# Antibody Fv designs against a DUF302 domain-containing protein

The target was a DUF302 domain-containing protein from Gammaproteobacteria.

Target sequence: MYCVMTTEKTFEQACEALSITVTSIPFGVLHIHDLGATLRSKGFDFAEECRVFEVCGPGDASRVLAADMRLNMALPCRISVFTEQGQVKIGMIEPVYLLSCLTDDAAIQTVAAEVQAKLTRAIEQAAQ

Starting Fv, numbered sequentially along each chain: VH: EVQLVESGGGLVQPGGSLRLSCAASGFTFSDYVMHWVRQAPGKGLEWVASINVWSGDTYYADSVKGRFTISADTSKNTAYLQMNSLRAEDTAVYYCARQDLVSLDYWGQGTLVTVSS VL: DIQMTQSPSSLSASVGDRVTITCRASQRDPGDNFLAWYQQKPGKAPKLLIYSASKLQSGVPSRFSGSRSGTDFTLTISSLQPEDFATYYCQQLHRNNRITFGQGTKVEIK

The two are predicted to dock like this:
Amino acid sequence: MYCVMTTEKTFEQACEALSITVTSIPFGVLHIHDLGATLRSKGFDFAEECRVFEVCGPGDASRVLAADMRLNMALPCRISVFTEQGQVKIGMIEPVYLLSCLTDDAAIQTVAAEVQAKLTRAIEQAAQ
Amino acid sequence: EVQLVESGGGLVQPGGSLRLSCAASGFTFSDYVMHWVRQAPGKGLEWVASINVWSGDTYYADSVKGRFTISADTSKNTAYLQMNSLRAEDTAVYYCARQDLVSLDYWGQGTLVTVSS
Amino acid sequence: DIQMTQSPSSLSASVGDRVTITCRASQRDPGDNFLAWYQQKPGKAPKLLIYSASKLQSGVPSRFSGSRSGTDFTLTISSLQPEDFATYYCQQLHRNNRITFGQGTKVEIK
């Protein structure tokens, strides 16, 4: 369900490492949301760091949307770097799990598995 | 089996142009970043350029920016290096290399470019 | 840009010796820990030995190892063999798939 790895890197180091590994598989980083900073800027007492990376493999996205356009609502893939209980973590909801909740289409499940393998490699390398 | 085969090297006068090719086989070309790396005679390795074959994004070393253009043709599984305004210091063996994640795991055997009068 | 300073530039060692080569990255890219080591023999293309600072590439003998301390990276050959005569390069991966190589270390065996 979740793919989450703990890293000895600092929060900023983990974010930089993830940016490098995502483009190396190669995916694009479409946008980065600093959710922690946003919450603090709005006056909430939010102590943790949380940065959400929207990442996309356009060929994979094209295959998914050609089969079922409604799945656009589950895209792009999101990888988070965050702090929790004194640890820095990098994680995602597994694409296979997420899309299996939405469709039984075998072609889409095949694409989800390919994407999951690529993103898992990127997260593993970033966390090391 | 992964293979990278460079071609197009040769003797060229200063100011001239040359296009190198890197024919790739044994892997899904659009899943990788491709690089050109050169080595002048008796010298170390110098990175030249990279292309994200998926997005088309390109990056260059300062020493070649504005003179060299990296490109890729996915229908031919081939990367290219267009070299213009060649200088004597561009004399080198030019390697193409595949980036798998964070390192260059496969290299071609290189093609020699000689820039001299 | 990040600079890679590799040392020593050359060394001579006997078969069986422990050999250590160092590569120092500048501190301009604080999250960047993706360093690789390559072996190059005369007339041949470079060959990947170590990736991600310490991971051994498939098919590479276990006498090769890599380690990291901060911005200092080390390649170690635990027991030098005659076939290890070569030049060794470190390589750092940066943002946007940009690469920097060290200057190289030539290892000579007697």

All structures and substitution effects described here were inferred from computer predictions rather than measured.

## Heavy-chain aspartate 100 to glutamate

Heavy-chain Asp100, in CDR-H3, formed a salt bridge with target Arg121. The sequence containing glutamate was predicted to bind about as tightly as the starting design, which remained the current lead. Glu100 kept the bridge, suggesting that either acidic side chain could reach the arginine.

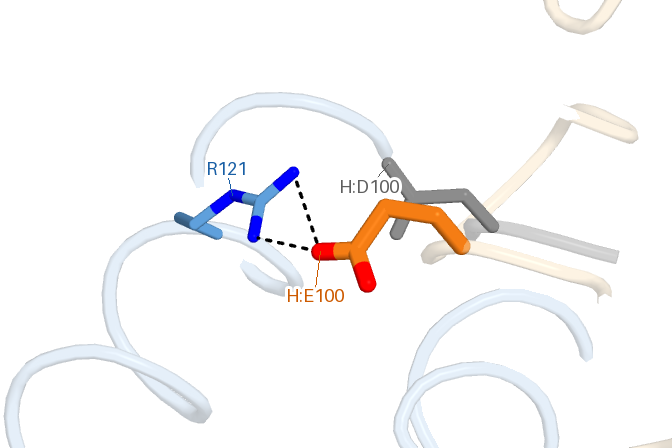
Heavy-chain aspartate 100 to glutamate beside target Arg121, with the old side chain gray, the new one orange and target residues blue. The close-ups each come from a single predicted structure, whose polar contacts are dashed; the text counts only contacts that most of the models share.

## Heavy-chain glutamine 99 to leucine, light-chain aspartate 29 to threonine and proline 30 to alanine

Heavy-chain Gln99 hydrogen-bonded to target Ser24. In CDR-L1, light-chain Asp29 lay near the similarly charged target Glu16, and Pro30 grazed target Gln13.

This variant was expected to bind about as strongly as the current lead and was not kept. Leu99 rested against Ser24, Thr29 had no lasting contact, and Ala30 lay against Glu16. Relief of charge repulsion may have offset the lost hydrogen bond.

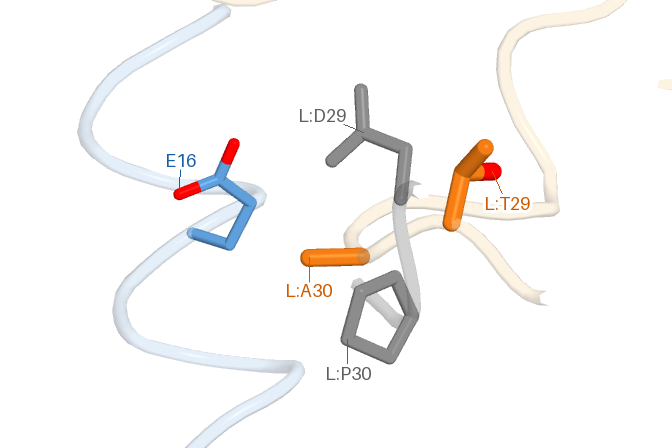
Light-chain aspartate 29 to threonine and proline 30 to alanine, with target Glu16.

## Heavy-chain valine 102 to aspartate

Heavy-chain Val102, in CDR-H3, only brushed target Thr21 and Gln125. Predicted engagement improved with aspartate, and this variant became the current lead.

Asp102 hydrogen-bonded to Gln125, probably suiting this polar spot better than valine, which has no side-chain acceptor. Elsewhere, the light-chain Gly31 backbone gained a hydrogen bond to target Lys9, while heavy-chain Gln99 and Leu101 lost theirs to target Ser24.

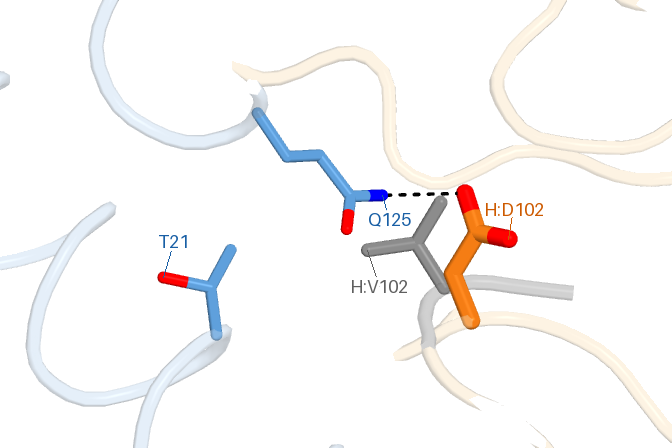
Heavy-chain valine 102 to aspartate, with target Thr21 and Gln125.

## Heavy-chain glutamine 99 and leucine 101 to tryptophan, light-chain phenylalanine 34 to tyrosine

Heavy-chain Gln99 now skimmed target Ser24, and Leu101 lay against target Arg121 and Gln125. Light-chain Phe34 covered target Ala17, Ile20, Thr21 and Gln125.

The sequence containing these substitutions was predicted to bind far more loosely and was dropped. It could not be placed reliably on the target. The larger side chains may have crowded the target's helices, though none was tested alone.

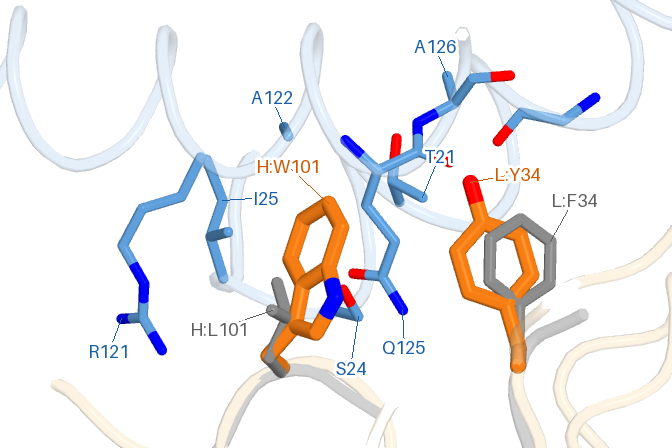
Heavy-chain leucine 101 to tryptophan and light-chain phenylalanine 34 to tyrosine, overlaid on the earlier pose, with target residues including Thr21, Arg121 and Gln125.

## Light-chain proline 30 to alanine

Light-chain Pro30 had no persistent target contact in the current lead. In the model, the alanine variant seemed to bind about equally well, and it was not adopted. Ala30 grazed target Gln13, and light-chain Asp29 no longer sat near target Glu16, but neither change appeared to matter much.

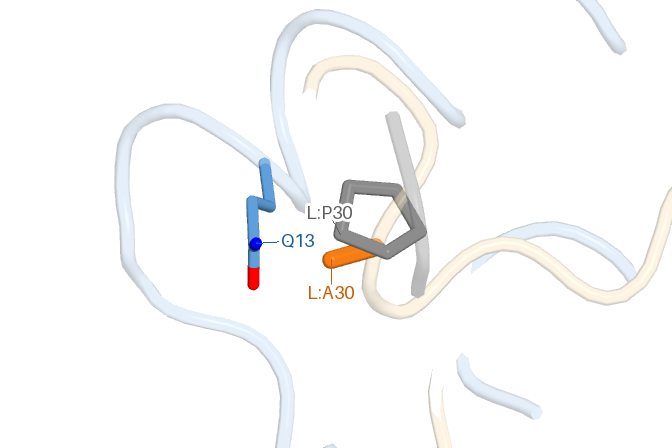
Light-chain proline 30 to alanine, with target Gln13.

## Light-chain glycine 31 to serine

The backbone of light-chain Gly31 hydrogen-bonded to target Lys9. With serine, computed engagement was comparable, so the current lead stood. Ser31 lost that bond and only brushed target Lys9 and Ile20, while light-chain Asp29 was again clear of target Glu16. The small loss and gain may have cancelled.

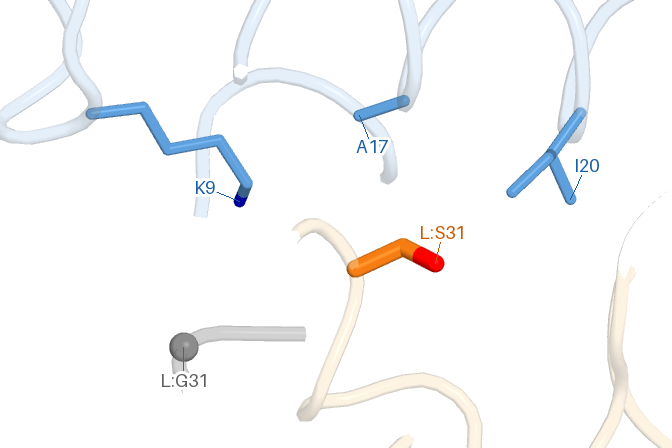
Light-chain glycine 31 to serine, with the old binder overlaid on the new pose beside target Lys9, Ala17 and Ile20.

## Light-chain arginine 95 to threonine

Light-chain Arg95, in CDR-L3, formed a salt bridge with target Glu16. The sequence containing threonine was predicted to bind much more loosely and was discarded.

Thr95 lay against target Ile20 instead. Heavy-chain Val33 and Asn52 lost contact with target Pro26, and heavy-chain Trp54 lost target Gly59 while gaining Gly28. New hydrogen bonds to target Ser24 and Lys9 did not compensate, suggesting that the salt bridge had helped anchor the pose.

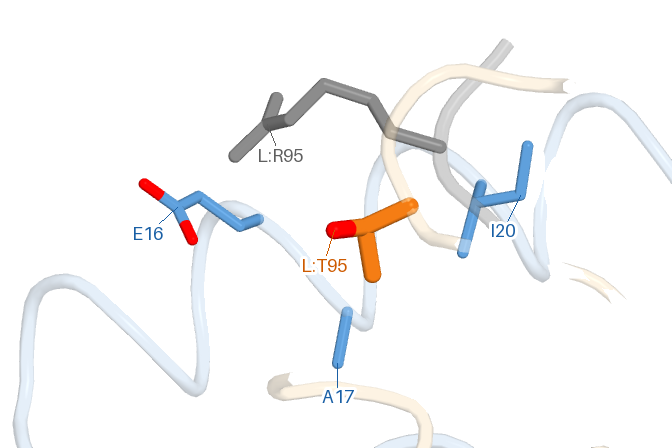
Light-chain arginine 95 to threonine, with the old binder overlaid on the new pose beside target Glu16, Ala17 and Ile20.

## Light-chain arginine 95 to phenylalanine

Here an aromatic ring replaced light-chain Arg95, the partner of target Glu16. This variant was expected to bind far less strongly than the current lead and was not kept.

Phe95 touched Glu16 but could not pair with its charge, so bulk was apparently no substitute. Light-chain hydrogen bonds from Gly31 to target Lys9 and from Asn97 to the target Thr23 backbone also disappeared, as did the contact of heavy-chain Trp54 with target Gly59.

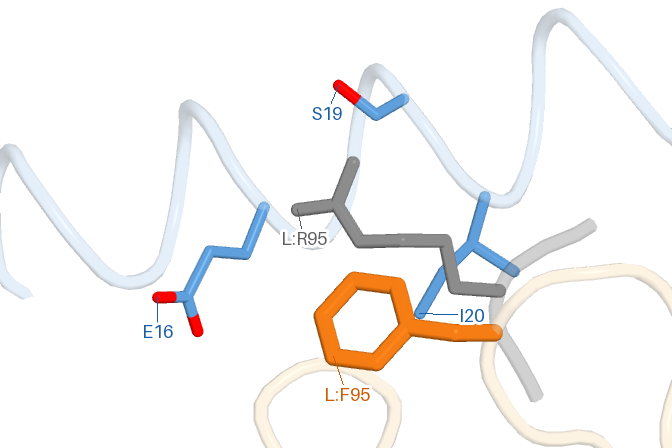
Light-chain arginine 95 to phenylalanine, with target Glu16, Ser19 and Ile20.

## Heavy-chain threonine 58 to serine, light-chain aspartate 29 to threonine and proline 30 to alanine

Neither heavy-chain Thr58, in CDR-H2, nor light-chain Pro30 consistently touched the target. Light-chain Asp29 sat near target Glu16. Predicted engagement improved, and all three substitutions entered the current lead.

Ser58 and Thr29 made no lasting contact, and Ala30 grazed target Gln13. Removing an acid near Glu16 may have helped. However, the same light-chain pair had brought no gain in an earlier combination, and the contacts did not single out a cause.

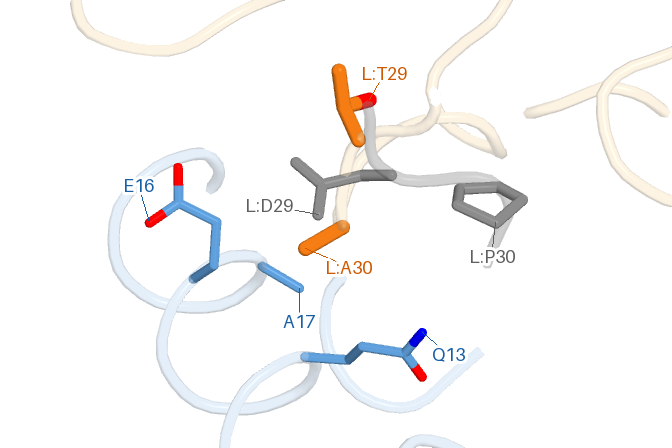
Light-chain aspartate 29 to threonine and proline 30 to alanine, with target Gln13, Glu16 and Ala17.

## Heavy-chain aspartate 31 to leucine and tyrosine 32 to valine, light-chain glycine 31 to arginine

In CDR-H1, heavy-chain Asp31 lightly touched target Ile25, Pro26 and Lys118, and Tyr32 brushed Pro26. Light-chain Gly31 no longer had a regular partner.

The sequence containing these substitutions was predicted to bind more loosely and was set aside. Leu31 and Val32 kept the faint contacts, while light-chain Arg31 lay against target Lys9 and Gln13. Adding a positive charge beside Lys9 and removing a negative one near Lys118 could each have been unfavorable.

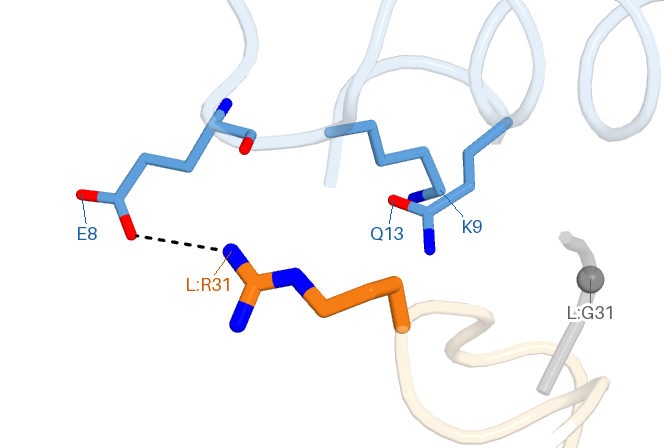
Light-chain glycine 31 to arginine, with the old binder overlaid on the new pose beside target Glu8, Lys9 and Gln13.

## Heavy-chain valine 53 to proline

Heavy-chain Val53, in CDR-H2, had no stable contact with the target. The proline variant was modelled as binding about as strongly as the current lead, which was retained. Pro53 also made no lasting contact, and the loop apparently tolerated its rigid ring.

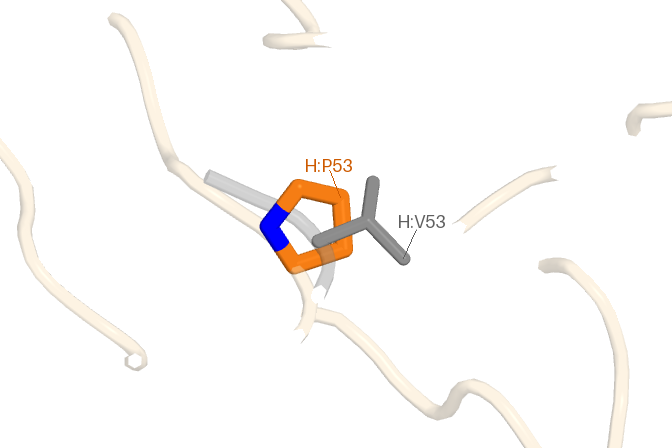
Heavy-chain valine 53 to proline, with no target residue near enough to draw.

## Heavy-chain tryptophan 54 to glycine, light-chain alanine 30 and arginine 95 to isoleucine

Heavy-chain Trp54 rested against target Pro58 and Gly59. Light-chain Ala30 grazed target Gln13, and Arg95 paired with target Glu16. Computed engagement fell, and the variant was not carried forward.

Gly54 lost the tryptophan's contacts, Ile30 brushed target Gln13, Glu16 and Ile20, and Ile95 lay against target Ser19 and Ile20. Heavy-chain Asp102 also lost its bond to target Gln125. The missing salt bridge fitted the earlier results, though the lost ring may have contributed.

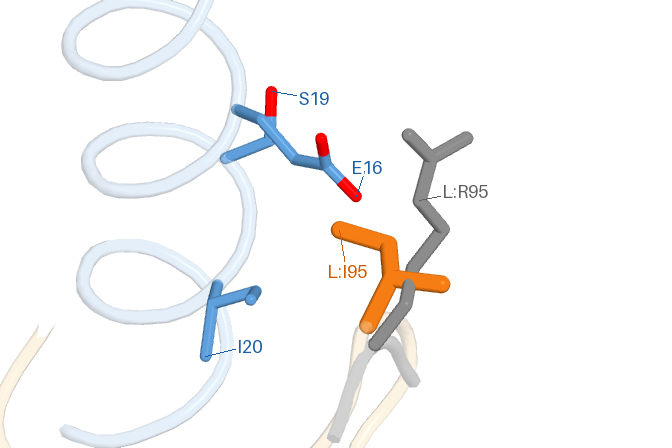
Light-chain arginine 95 to isoleucine, with target Glu16, Ser19 and Ile20.

## Heavy-chain aspartate 102 to arginine

Heavy-chain Asp102 hydrogen-bonded to target Gln125. The sequence containing arginine was predicted to bind far more loosely and was dropped. No dependable pose emerged. A long, positive side chain probably fitted poorly where the shorter valine and aspartate had both been accommodated.

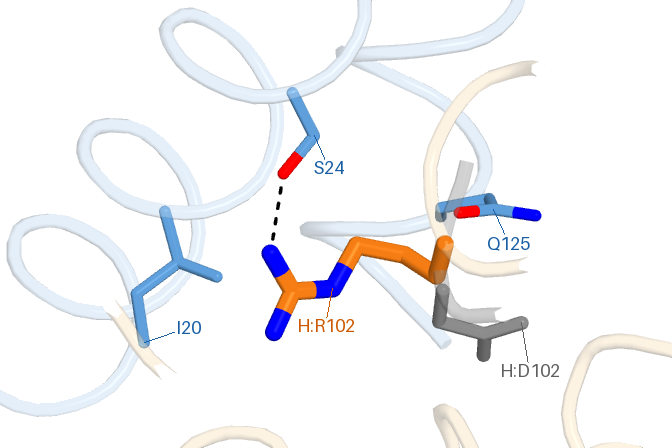
Heavy-chain aspartate 102 to arginine, with target Ile20, Ser24 and Gln125.

## Light-chain phenylalanine 34 to methionine

Light-chain Phe34, in CDR-L1, lay across target Ala17, Ile20, Thr21 and Gln125. The methionine variant was expected to bind more strongly and became the current lead.

Met34 kept the same partners. Light-chain Ala30 now settled against target Ala17, while light-chain Asn33 hydrogen-bonded to the Gln125 backbone and touched target Gln128. The flexible, unbranched methionine may have let the loop sit closer than the rigid ring had.

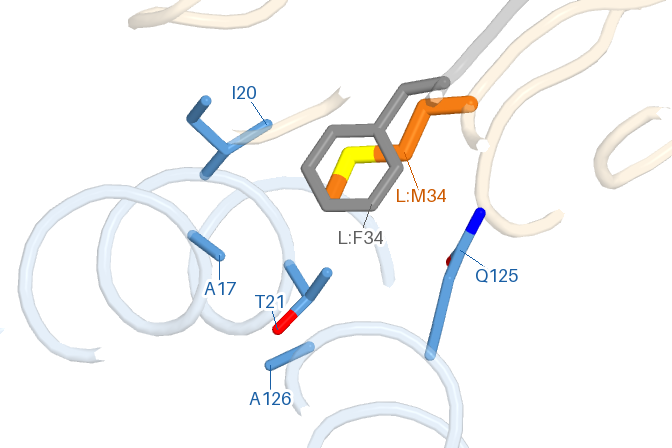
Light-chain phenylalanine 34 to methionine, with target Ala17, Ile20, Thr21, Gln125 and Ala126.

## Heavy-chain aspartate 102 to tyrosine, light-chain asparagine 33 to leucine and leucine 93 to isoleucine

Heavy-chain Asp102 and light-chain Asn33 both hydrogen-bonded to target Gln125, with Asn33 also touching target Gln128. Light-chain Leu93 rested against target Ile20.

Predicted engagement fell sharply, and the current lead was kept. The variant's position on the target was too uncertain to assign contacts. Replacing these Gln125 partners and adding bulk at heavy-chain position 102 were plausible causes, but no substitution was isolated.

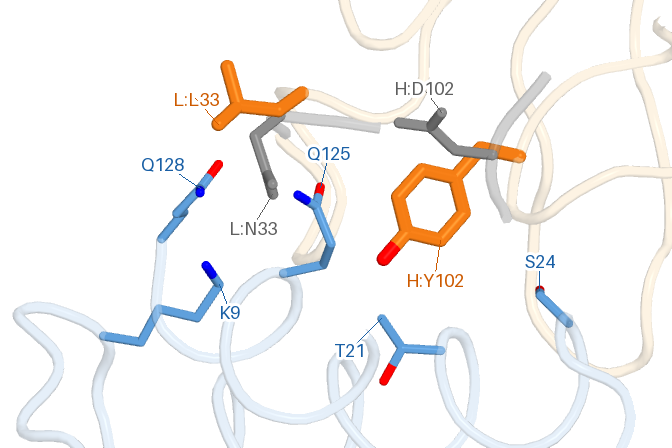
Heavy-chain aspartate 102 to tyrosine and light-chain asparagine 33 to leucine, with target residues including Thr21, Gln125 and Gln128.

## The resulting design

The best design overall carried heavy-chain Ser58 and Asp102 with light-chain Thr29, Ala30 and Met34. It was predicted to bind far more strongly than the starting Fv, with a confidently modelled interface.

Its sequence: VH: EVQLVESGGGLVQPGGSLRLSCAASGFTFSDYVMHWVRQAPGKGLEWVASINVWSGDSYYADSVKGRFTISADTSKNTAYLQMNSLRAEDTAVYYCARQDLDSLDYWGQGTLVTVSS VL: DIQMTQSPSSLSASVGDRVTITCRASQRTAGDNMLAWYQQKPGKAPKLLIYSASKLQSGVPSRFSGSRSGTDFTLTISSLQPEDFATYYCQQLHRNNRITFGQGTKVEIK

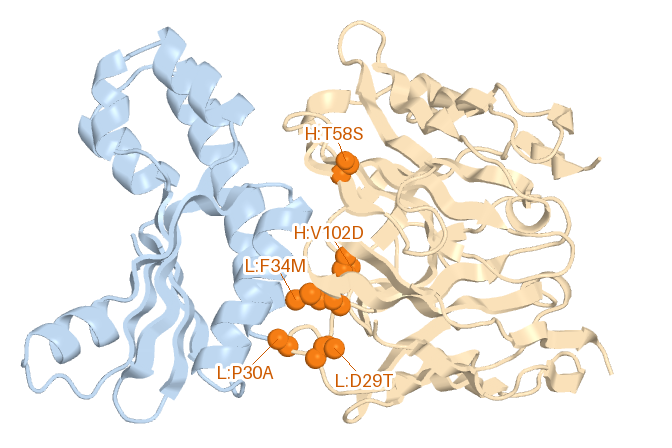
The final complex, with the target pale blue, the binder pale orange and side chains that differ from the start as orange spheres.

## What the predictions favored for this target

The predictions favored charge pairing at light-chain Arg95 with target Glu16, and at heavy-chain position 100, where either acid suited target Arg121. Around target Gln125 they favored small polar partners, with heavy-chain Asp102 supported by light-chain Asn33 and Ser52.

The helical patch around target Ile20 suited a flexible hydrophobic residue, light-chain Met34, alongside light-chain Leu93 and Ala30. Heavy-chain Leu101 lay against target Arg121 and Gln125, and light-chain Asn97 bonded to the target Thr23 backbone. Heavy-chain Val33 and Asn52 covered target Pro26, and heavy-chain Trp54 covered target Pro58 and Gly59.

The clearest things to avoid were uncharged replacements for light-chain Arg95 and arginine at heavy-chain position 102. On weaker evidence from combined substitutions, the predictions also disfavored large aromatics at heavy-chain positions 99, 101 and 102, and added positive charge beside target Lys9.